A tryptophan in a loop, with a phenylalanine right beside it, is the most distinctive residue of this site on 3-hydroxyacyl-[acyl-carrier-protein] dehydratase, an enzyme of bacterial fatty acid synthesis. Every structure and binding outcome here comes from computation, not experiment.

Target sequence: MRKTAFNVTEIMQLLPHKFPFLLLDNVSNVVPGKSAEGYKNFSVNEWFFSGHFPNNPIVPGVLLIESMAQLITFIHLSENLEQSTQNESSQNIGYLAKADIRFLSIVRPGDKLIMTAEIIKKMGKTSRAKVKAMVNKKVVVEGEITVSQQ

Starting minibinder, 72 residues: NRIRFDKRSEHLKELLKLMATALKRLRKELKEMKSRGDSKEEIERLERMLAAAEALYARIARQYEEAKKAES

The predicted pose of the binder on its target:
């Protein structure tokens, strides 16, 4: 009975990220506070690509990191779904404090980035997550992201 | 082939660089659309996108300055 999959409309109600900076289209296999899977479909018409790079659009690594960080934020917010504390949830959202990410292949508009994130350590206001992303069943990005709560 | 950030401000700085480049090109495109006489609907759609992106840039820029202050 517990909800483990969320479409973009439902994500928009939980994450504070808004157009044109919401980089998470779907979340699935949610284990509250522990792990989830999600994806982002990149489109050539996204505003970031007008300058990156003319006639050779490539998804910037910093946006791949941001997409995975939004999935991590969703994992933490999912812990509060049973409490219905909507008024305060967005104010307690963590921010990316550290990242150590390797890029194994280029990601382009037209790709579906499938991400997984798993919380591997919590220390007070910080948590560390292992992240991985795939395109066409090949790992293209992997590493760790640390988020910190305010 | 690798990105490492040890501070929030480093991440925000890279986002701001990306956004500044994109905004500059979008402003140029809007100017060209008006000069060509493109449809009012298309121009207004790009204007709304640009306004949203500029607001985001301003918010991230404020967060960047706040992060730098906290980290110094």

The binder's N-terminal strand pairs with the target strand running from Ala99 to Phe103. Its first helix crosses the target from Tyr95 to that tryptophan, Trp47, and its second helix covers the target's Phe19, Pro20 and Phe21. Each design makes one mutation in the parent sequence, the best binder so far, and only improvements are carried forward.

## Design 1: p.Met49Leu

Binder Met49, in the second helix, rests against target Phe19 and Trp47. The leucine variant's predicted engagement with the target remains steady, so methionine stays. Leucine touches both rings and also reaches target Pro20, suggesting that either aliphatic side chain can cover this greasy patch.

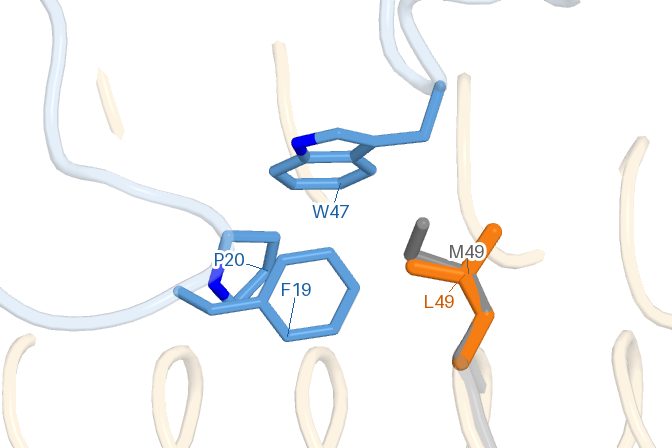
The p.Met49Leu mutation, with the old side chain in gray, the new one in orange, and target Phe19, Pro20 and Trp47 in blue. The close-ups each come from a single predicted structure, whose polar contacts are dashed; the description keeps to bonds found in a majority of the models.

## Design 2: p.Ile3Thr

Ile3 points from the binder strand toward target Gly61, Ile65 and Phe103, while its backbone pairs with Ile101. With threonine in place, the binder is predicted to underperform the parent sequence by a wide margin. The variant cannot be placed reliably on the target, so its contacts are unknown. Presumably a shorter side chain bearing a hydroxyl is a poor filling for this hydrophobic pocket.

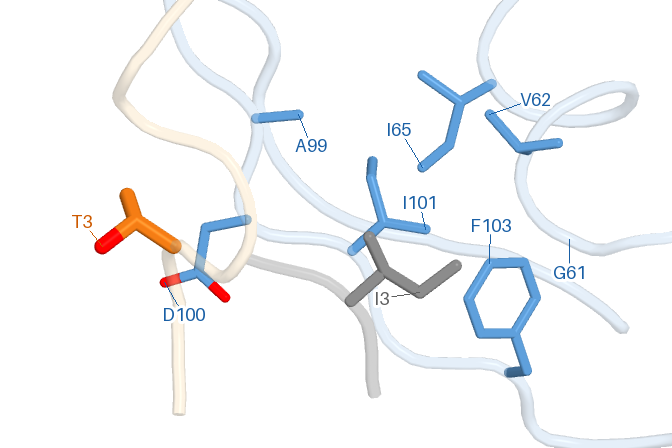
The p.Ile3Thr variant laid onto the parent's pose, near target Gly61, Ile65, Ile101 and Phe103.

## Design 3: p.Asp6Glu

Asp6, in the loop after the binder strand, only grazes target Ala97 and Lys98. With glutamate, the binder is expected to bind much as before, and aspartate stays. The longer acid is just as peripheral, which probably explains the indifference. Elsewhere, binder Phe5 gains target Val62, and binder Ala22 loses its backbone hydrogen bond to target Ser50.

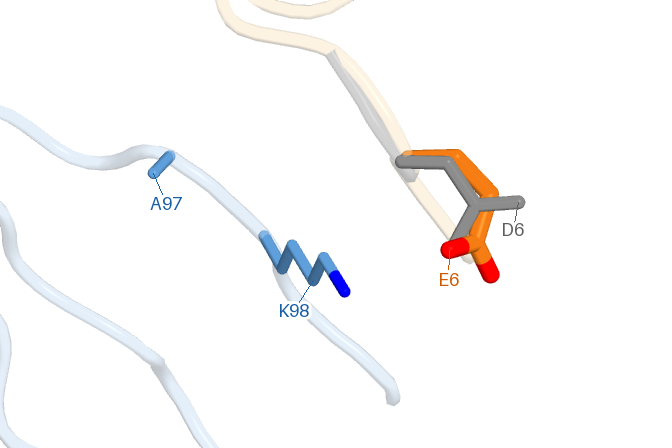
The p.Asp6Glu mutation beside target Ala97 and Lys98.

## Design 4: p.Ala22Gln

Ala22, in the binder's first helix, sits against target Trp47 and Phe48 and makes a backbone hydrogen bond to Ser50. In the glutamine variant, predicted recognition of the target is poorer. Glutamine keeps both rings and bonds to the Phe48 backbone instead, but binder Thr21 leaves target Gly51, and binder Leu26 and Met49 leave Trp47. The larger residue seems to prop its neighbours off the surface.

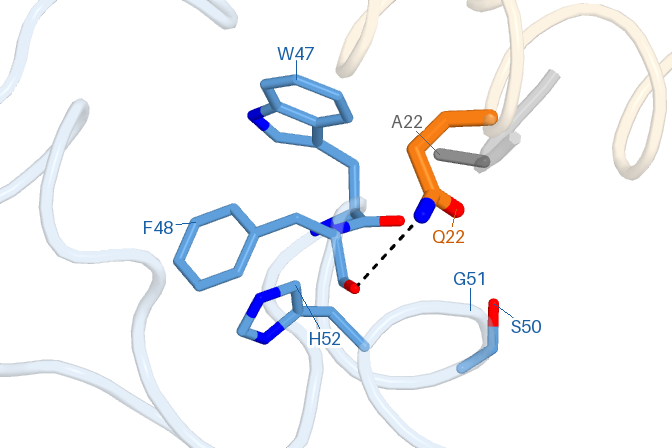
The p.Ala22Gln mutation against target Trp47, Phe48, Ser50 and Gly51.

## Design 5: p.Leu56Pro

Binder Leu56, in the second helix, covers target Pro20 and Phe21. Set against the parent sequence, the proline variant is predicted to bind more weakly. Proline keeps only Pro20, and despite some new contacts along the first helix, binder Leu26 and Met49 lose target Trp47. Uncovering Phe21 may be part of the cost, and proline, lacking an amide hydrogen, probably also distorts the helix.

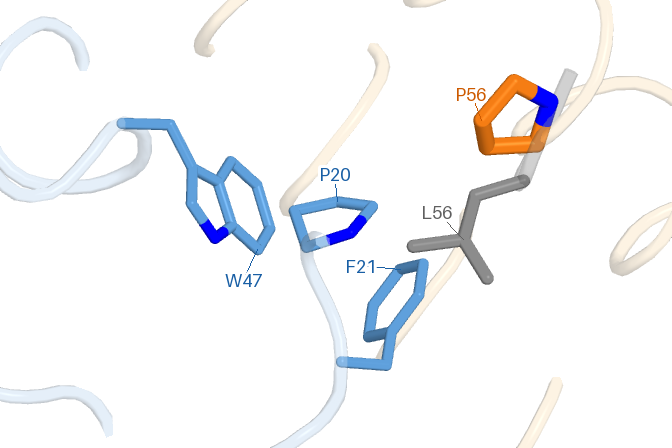
The p.Leu56Pro mutation with target Pro20, Phe21 and Trp47.

## Design 6: p.Leu18Val

Leu18 reaches from the binder's first helix to target Phe48, His52, Pro60 and Leu63. The valine variant's predicted engagement intensifies, and it becomes the parent sequence. Of those partners valine retains only Pro60, and binder Arg25 loses target Pro54, so the contacts do not explain the gain. Perhaps leucine crowds this spot and a shorter residue lets the helix settle.

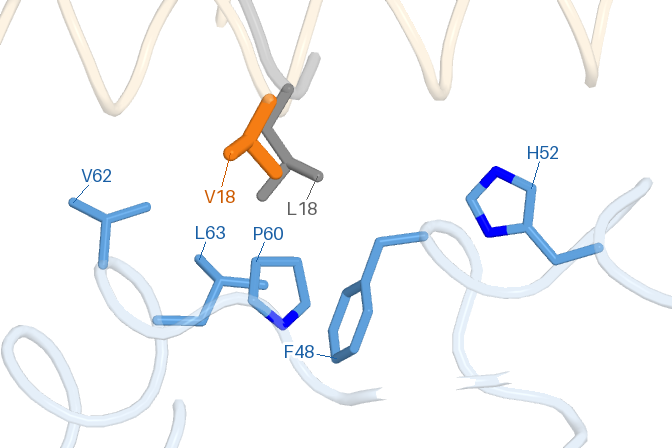
The p.Leu18Val mutation among target Phe48, His52, Pro60, Val62 and Leu63.

## Design 7: p.Ile3Met

Binder Ile3 occupies the pocket lined by target Gly61, Ile65 and Phe103. With methionine in place, the binder is predicted to outperform the parent sequence, and the mutation is kept. Methionine trades Gly61 for target Val62 while preserving Ile65, Phe103 and the backbone pairing with Ile101. Taken with the threonine result, this suggests a pocket that wants hydrophobic bulk and suits a flexible, unbranched chain.

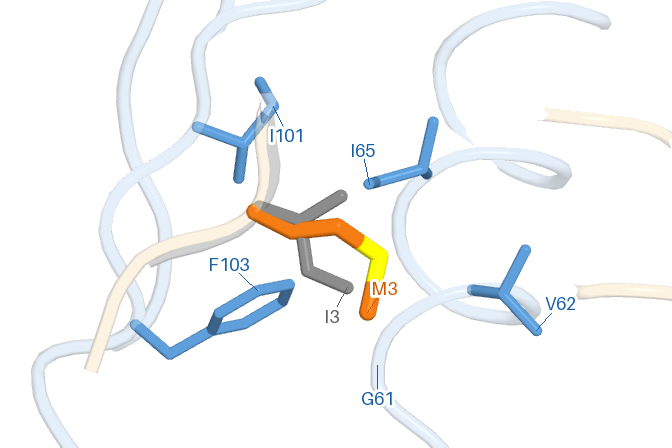
The p.Ile3Met mutation among target Gly61, Val62, Ile65 and Phe103.

## Design 8: p.Glu14Arg

Glu14, in the binder's first helix, now leans on target Val62. With arginine, the binder is expected to bind far less avidly. Arginine still touches Val62, but binder Met3, Phe5 and Val18 all lose it, while new contacts form with target Lys98 and Asp100. Disturbed hydrophobic packing around Val62 is a plausible cause, though the charge reversal may also matter.

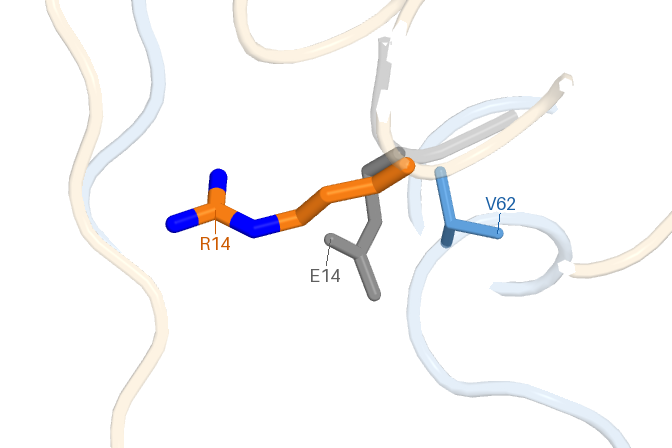
The p.Glu14Arg mutation next to target Val62.

## Design 9: p.Arg8His

Arg8, at the start of the binder's first helix, lies against target Tyr95. In the histidine variant, computed recognition of the target is poorer. Histidine keeps Tyr95 and adds a hydrogen bond to the backbone of target Leu96, so the contacts offer no clear reason for the loss in this parent sequence.

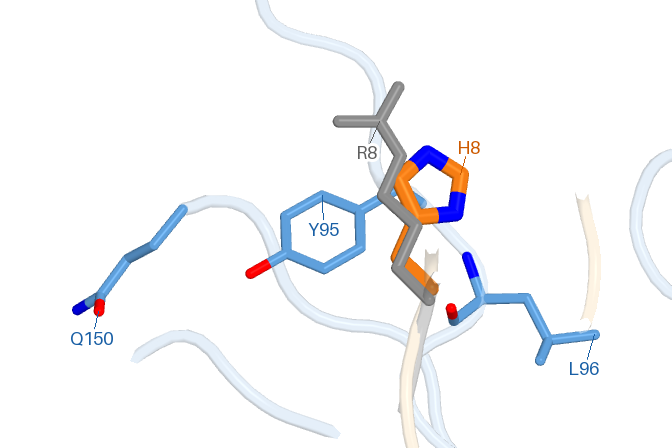
The p.Arg8His mutation near target Tyr95, Leu96 and Gln150.

## Design 10: p.Arg2Tyr

Arg2, on the binder strand, forms a salt bridge with target Asp100 but also lies close to the positive charge of target Arg102. The tyrosine variant and the parent sequence are predicted to bind about equally, so arginine stays. Tyrosine hydrogen bonds to Asp100 and lies along Arg102. Giving up an attraction and a repulsion together may come out roughly even.

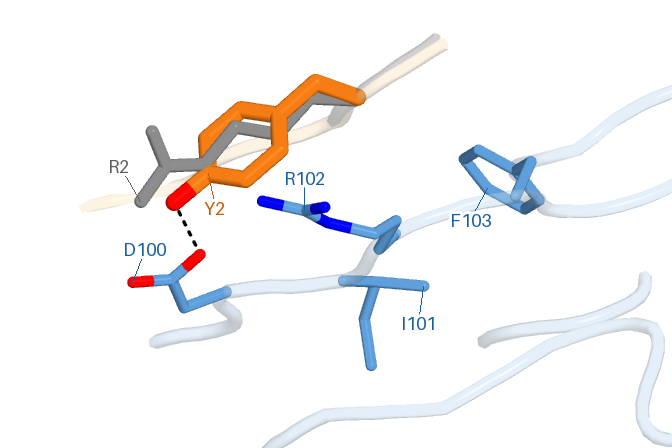
The p.Arg2Tyr mutation over target Asp100 and Arg102.

## Design 11: p.Ala53Lys

Ala53, in the binder's second helix, faces target Trp47. The lysine variant's modelled engagement with the target fades. Lysine still meets the indole, but binder Leu26 loses it, and binder Leu15 and Val18 come off target Val62, with Leu15 picking up target Pro20. A long, charged side chain in this snug spot probably shifts how the helices sit.

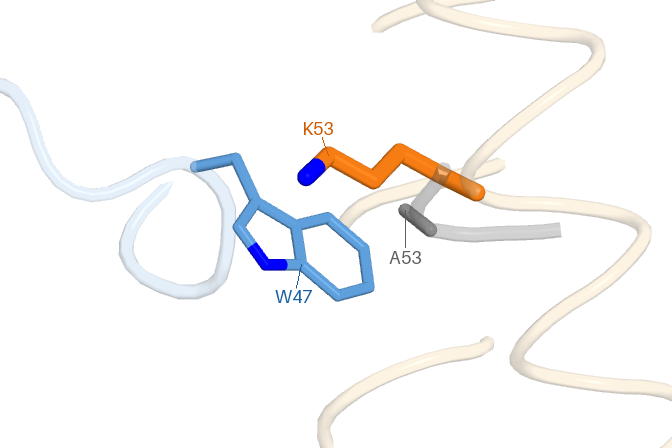
The p.Ala53Lys mutation against target Trp47.

## Design 12: p.Arg4Glu

Arg4, on the binder strand, now forms a salt bridge with target Asp100. With glutamate in place, the binder is predicted to underperform the parent sequence. Acid now faces acid, binder Phe5 loses its packing against target Ala99, and binder Lys7 loses its backbone hydrogen bond with target Ala97. Repulsion likely loosens this end of the strand pairing.

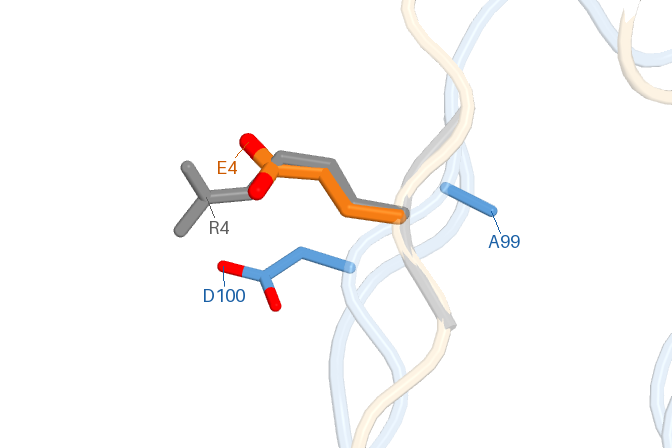
The p.Arg4Glu mutation beside target Ala99 and Asp100.

## Design 13: p.Leu56Tyr

Binder Leu56 still lies over target Pro20 and Phe21. With tyrosine, the modelled binder may well bind less avidly. The ring keeps Phe21 but leaves Pro20 for target His17 and Lys18. The first helix gains contacts, yet binder Met3 and Phe5 lose target Val62, and binder Lys7 unpairs from target Ala97. Tyrosine appears to shift the whole binder, so leucine seems a better fit than either replacement.

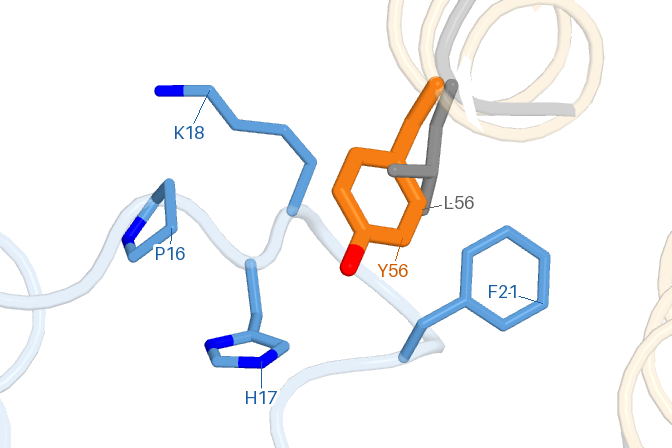
The p.Leu56Tyr mutation, with the old binder laid onto the new pose, near target Pro16, His17, Lys18 and Phe21.

## Design 14: p.Arg25Gly

Arg25, in the binder's first helix, by now only brushes target Ser50. In the glycine variant, predicted recognition is better, and this becomes the parent sequence. Glycine merely skims target Ser50 and Gly51, while binder His11 loses its hydrogen bond to target Glu66 and binder Leu26 leaves Ser50. None of that explains the gain, though shedding a long, charged side chain with little to do might help.

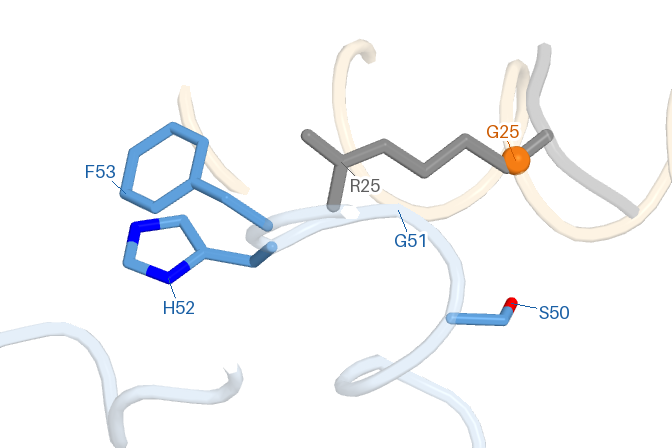
The p.Arg25Gly mutation facing target Ser50, Gly51, His52 and Phe53.

## Design 15: p.His11Tyr

His11, in the binder's first helix, now touches just target Leu96. Set against the parent sequence, the tyrosine variant is predicted to bind more tightly, and it is carried forward. Tyrosine spans target Val62, Ile65 and Leu96 and hydrogen bonds to Glu66. Binder Met3 gains target Gly61, although binder Phe5 cedes Val62 and Leu96. A larger ring with a polar tip probably suits this hydrophobic patch edged by an acid.

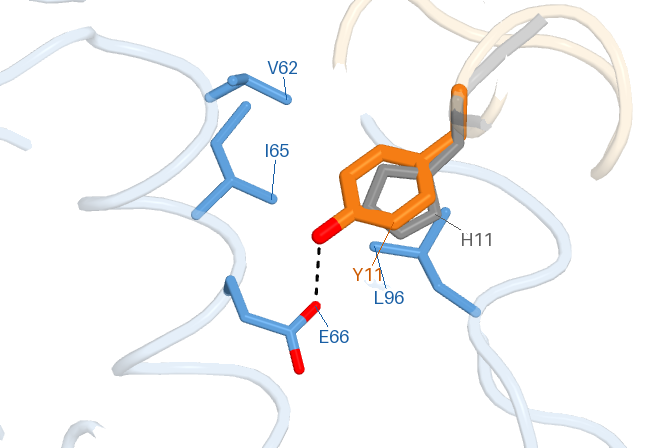
The p.His11Tyr mutation among target Val62, Ile65, Glu66 and Leu96.

## Design 16: p.Ala22Tyr

Binder Ala22 remains tucked against target Trp47 and Phe48. The tyrosine variant's predicted engagement fades sharply. Tyrosine keeps only Trp47, binder Leu23 and Leu26 lose that ring, and binder Leu15 loses target Val62. As with glutamine, the likely trouble is size: the helix seems to pass too close to the target loop to admit a large residue.

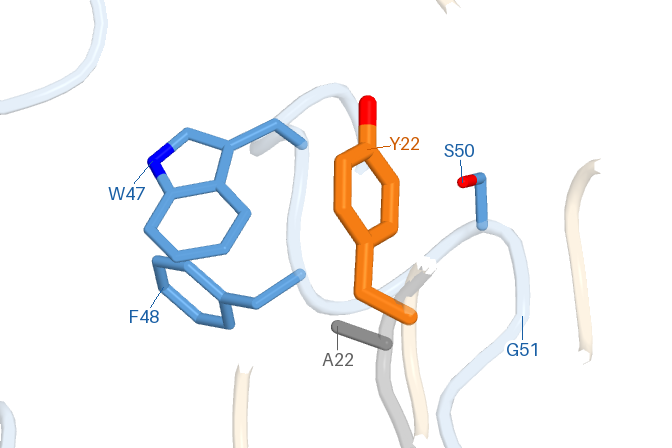
The p.Ala22Tyr mutation against target Trp47, Phe48, Ser50 and Gly51.

## Design 17: p.Arg8His

Binder Arg8 still rests on target Tyr95, now in a parent sequence carrying Gly25 and Tyr11. With histidine in place, the binder is predicted to match the parent, and arginine stays. Histidine touches target Tyr95 and Leu96 and hydrogen bonds to the Leu96 backbone, including through its own main chain, while binder Lys7 unpairs from target Ala97. The earlier penalty thus seems to depend on context. Nearby Tyr11 may be responsible, but its effect is not separated from that of Gly25.

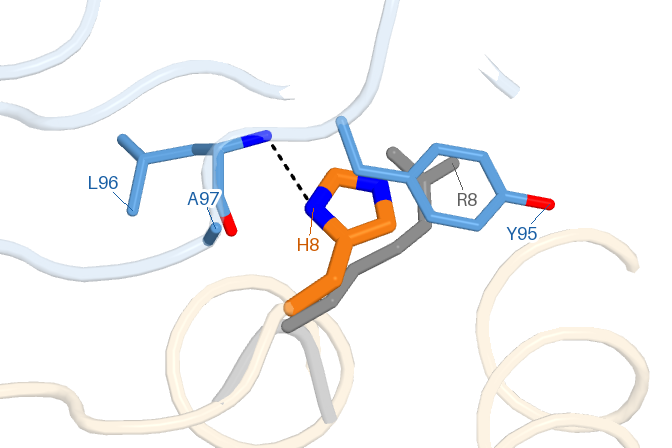
The p.Arg8His mutation near target Tyr95, Leu96 and Ala97.

## Design 18: p.Arg4Lys

Binder Arg4 pairs its charge with target Asp100. With lysine, the binder is expected to bind much as before, so the parent sequence stands. Lysine lies against Asp100 without forming the salt bridge. Given the glutamate result, a compatible charge probably matters more here than the bridge itself.

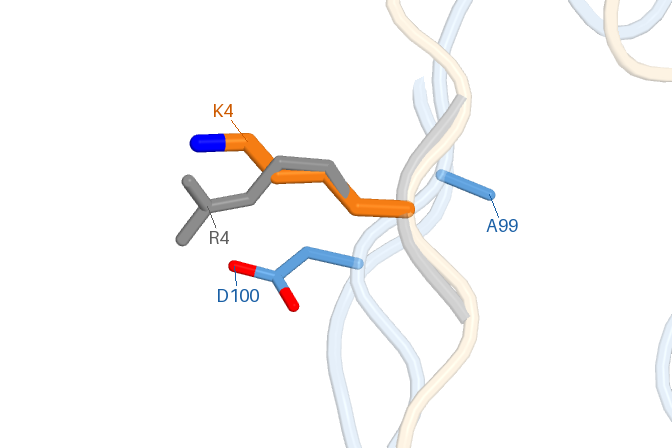
The p.Arg4Lys mutation beside target Ala99 and Asp100.

## Design 19: p.Arg2His

Binder Arg2 also forms a salt bridge with target Asp100. In the histidine variant, predicted recognition is intact but no better, and arginine stays. Like tyrosine, histidine hydrogen bonds to Asp100 and rests against target Arg102, suggesting that a polar ring can stand in for the charge.

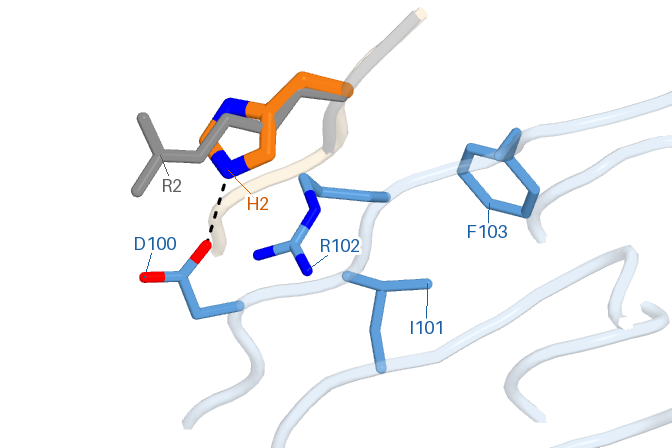
The p.Arg2His mutation over target Asp100 and Arg102.

## What the target wants

The best design carries p.Ile3Met, p.His11Tyr, p.Leu18Val and p.Arg25Gly. It is predicted to bind far better than the starting sequence, and its interface is modelled with confidence.

Final sequence: NRMRFDKRSEYLKELLKVMATALKGLRKELKEMKSRGDSKEEIERLERMLAAAEALYARIARQYEEAKKAES

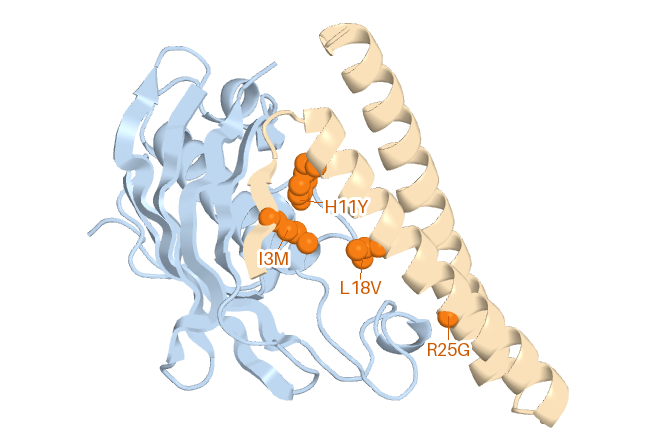
The whole final complex, with the target in pale blue, the binder in pale orange, and side chains that differ from the start as orange spheres.

The predictions favor a binder whose backbone pairs along the target from Ala97 to Phe103, anchored by a hydrophobic residue at binder position 3, where methionine beats isoleucine and threonine fares far worse. Facing target Asp100, binder position 4 accepts arginine or lysine but not glutamate, while position 2 takes arginine, tyrosine or histidine.

On the binder's first helix, they favor tyrosine at 11 to cover target Val62, Ile65 and Leu96 and reach Glu66, with valine over leucine at 18 and glycine over arginine at 25. Target Trp47 is best met by small binder residues, Ala22 and Ala53, surrounded by the aliphatic Met19, Leu23, Leu26 and either methionine or leucine at 49. Binder Leu56 suits target Pro20 and Phe21.

The predictions argue against bulk at binder positions 22 and 53, arginine at 14, and proline or tyrosine at 56. Each of these keeps some local contact while other binder residues lose their hold on target Trp47 or Val62.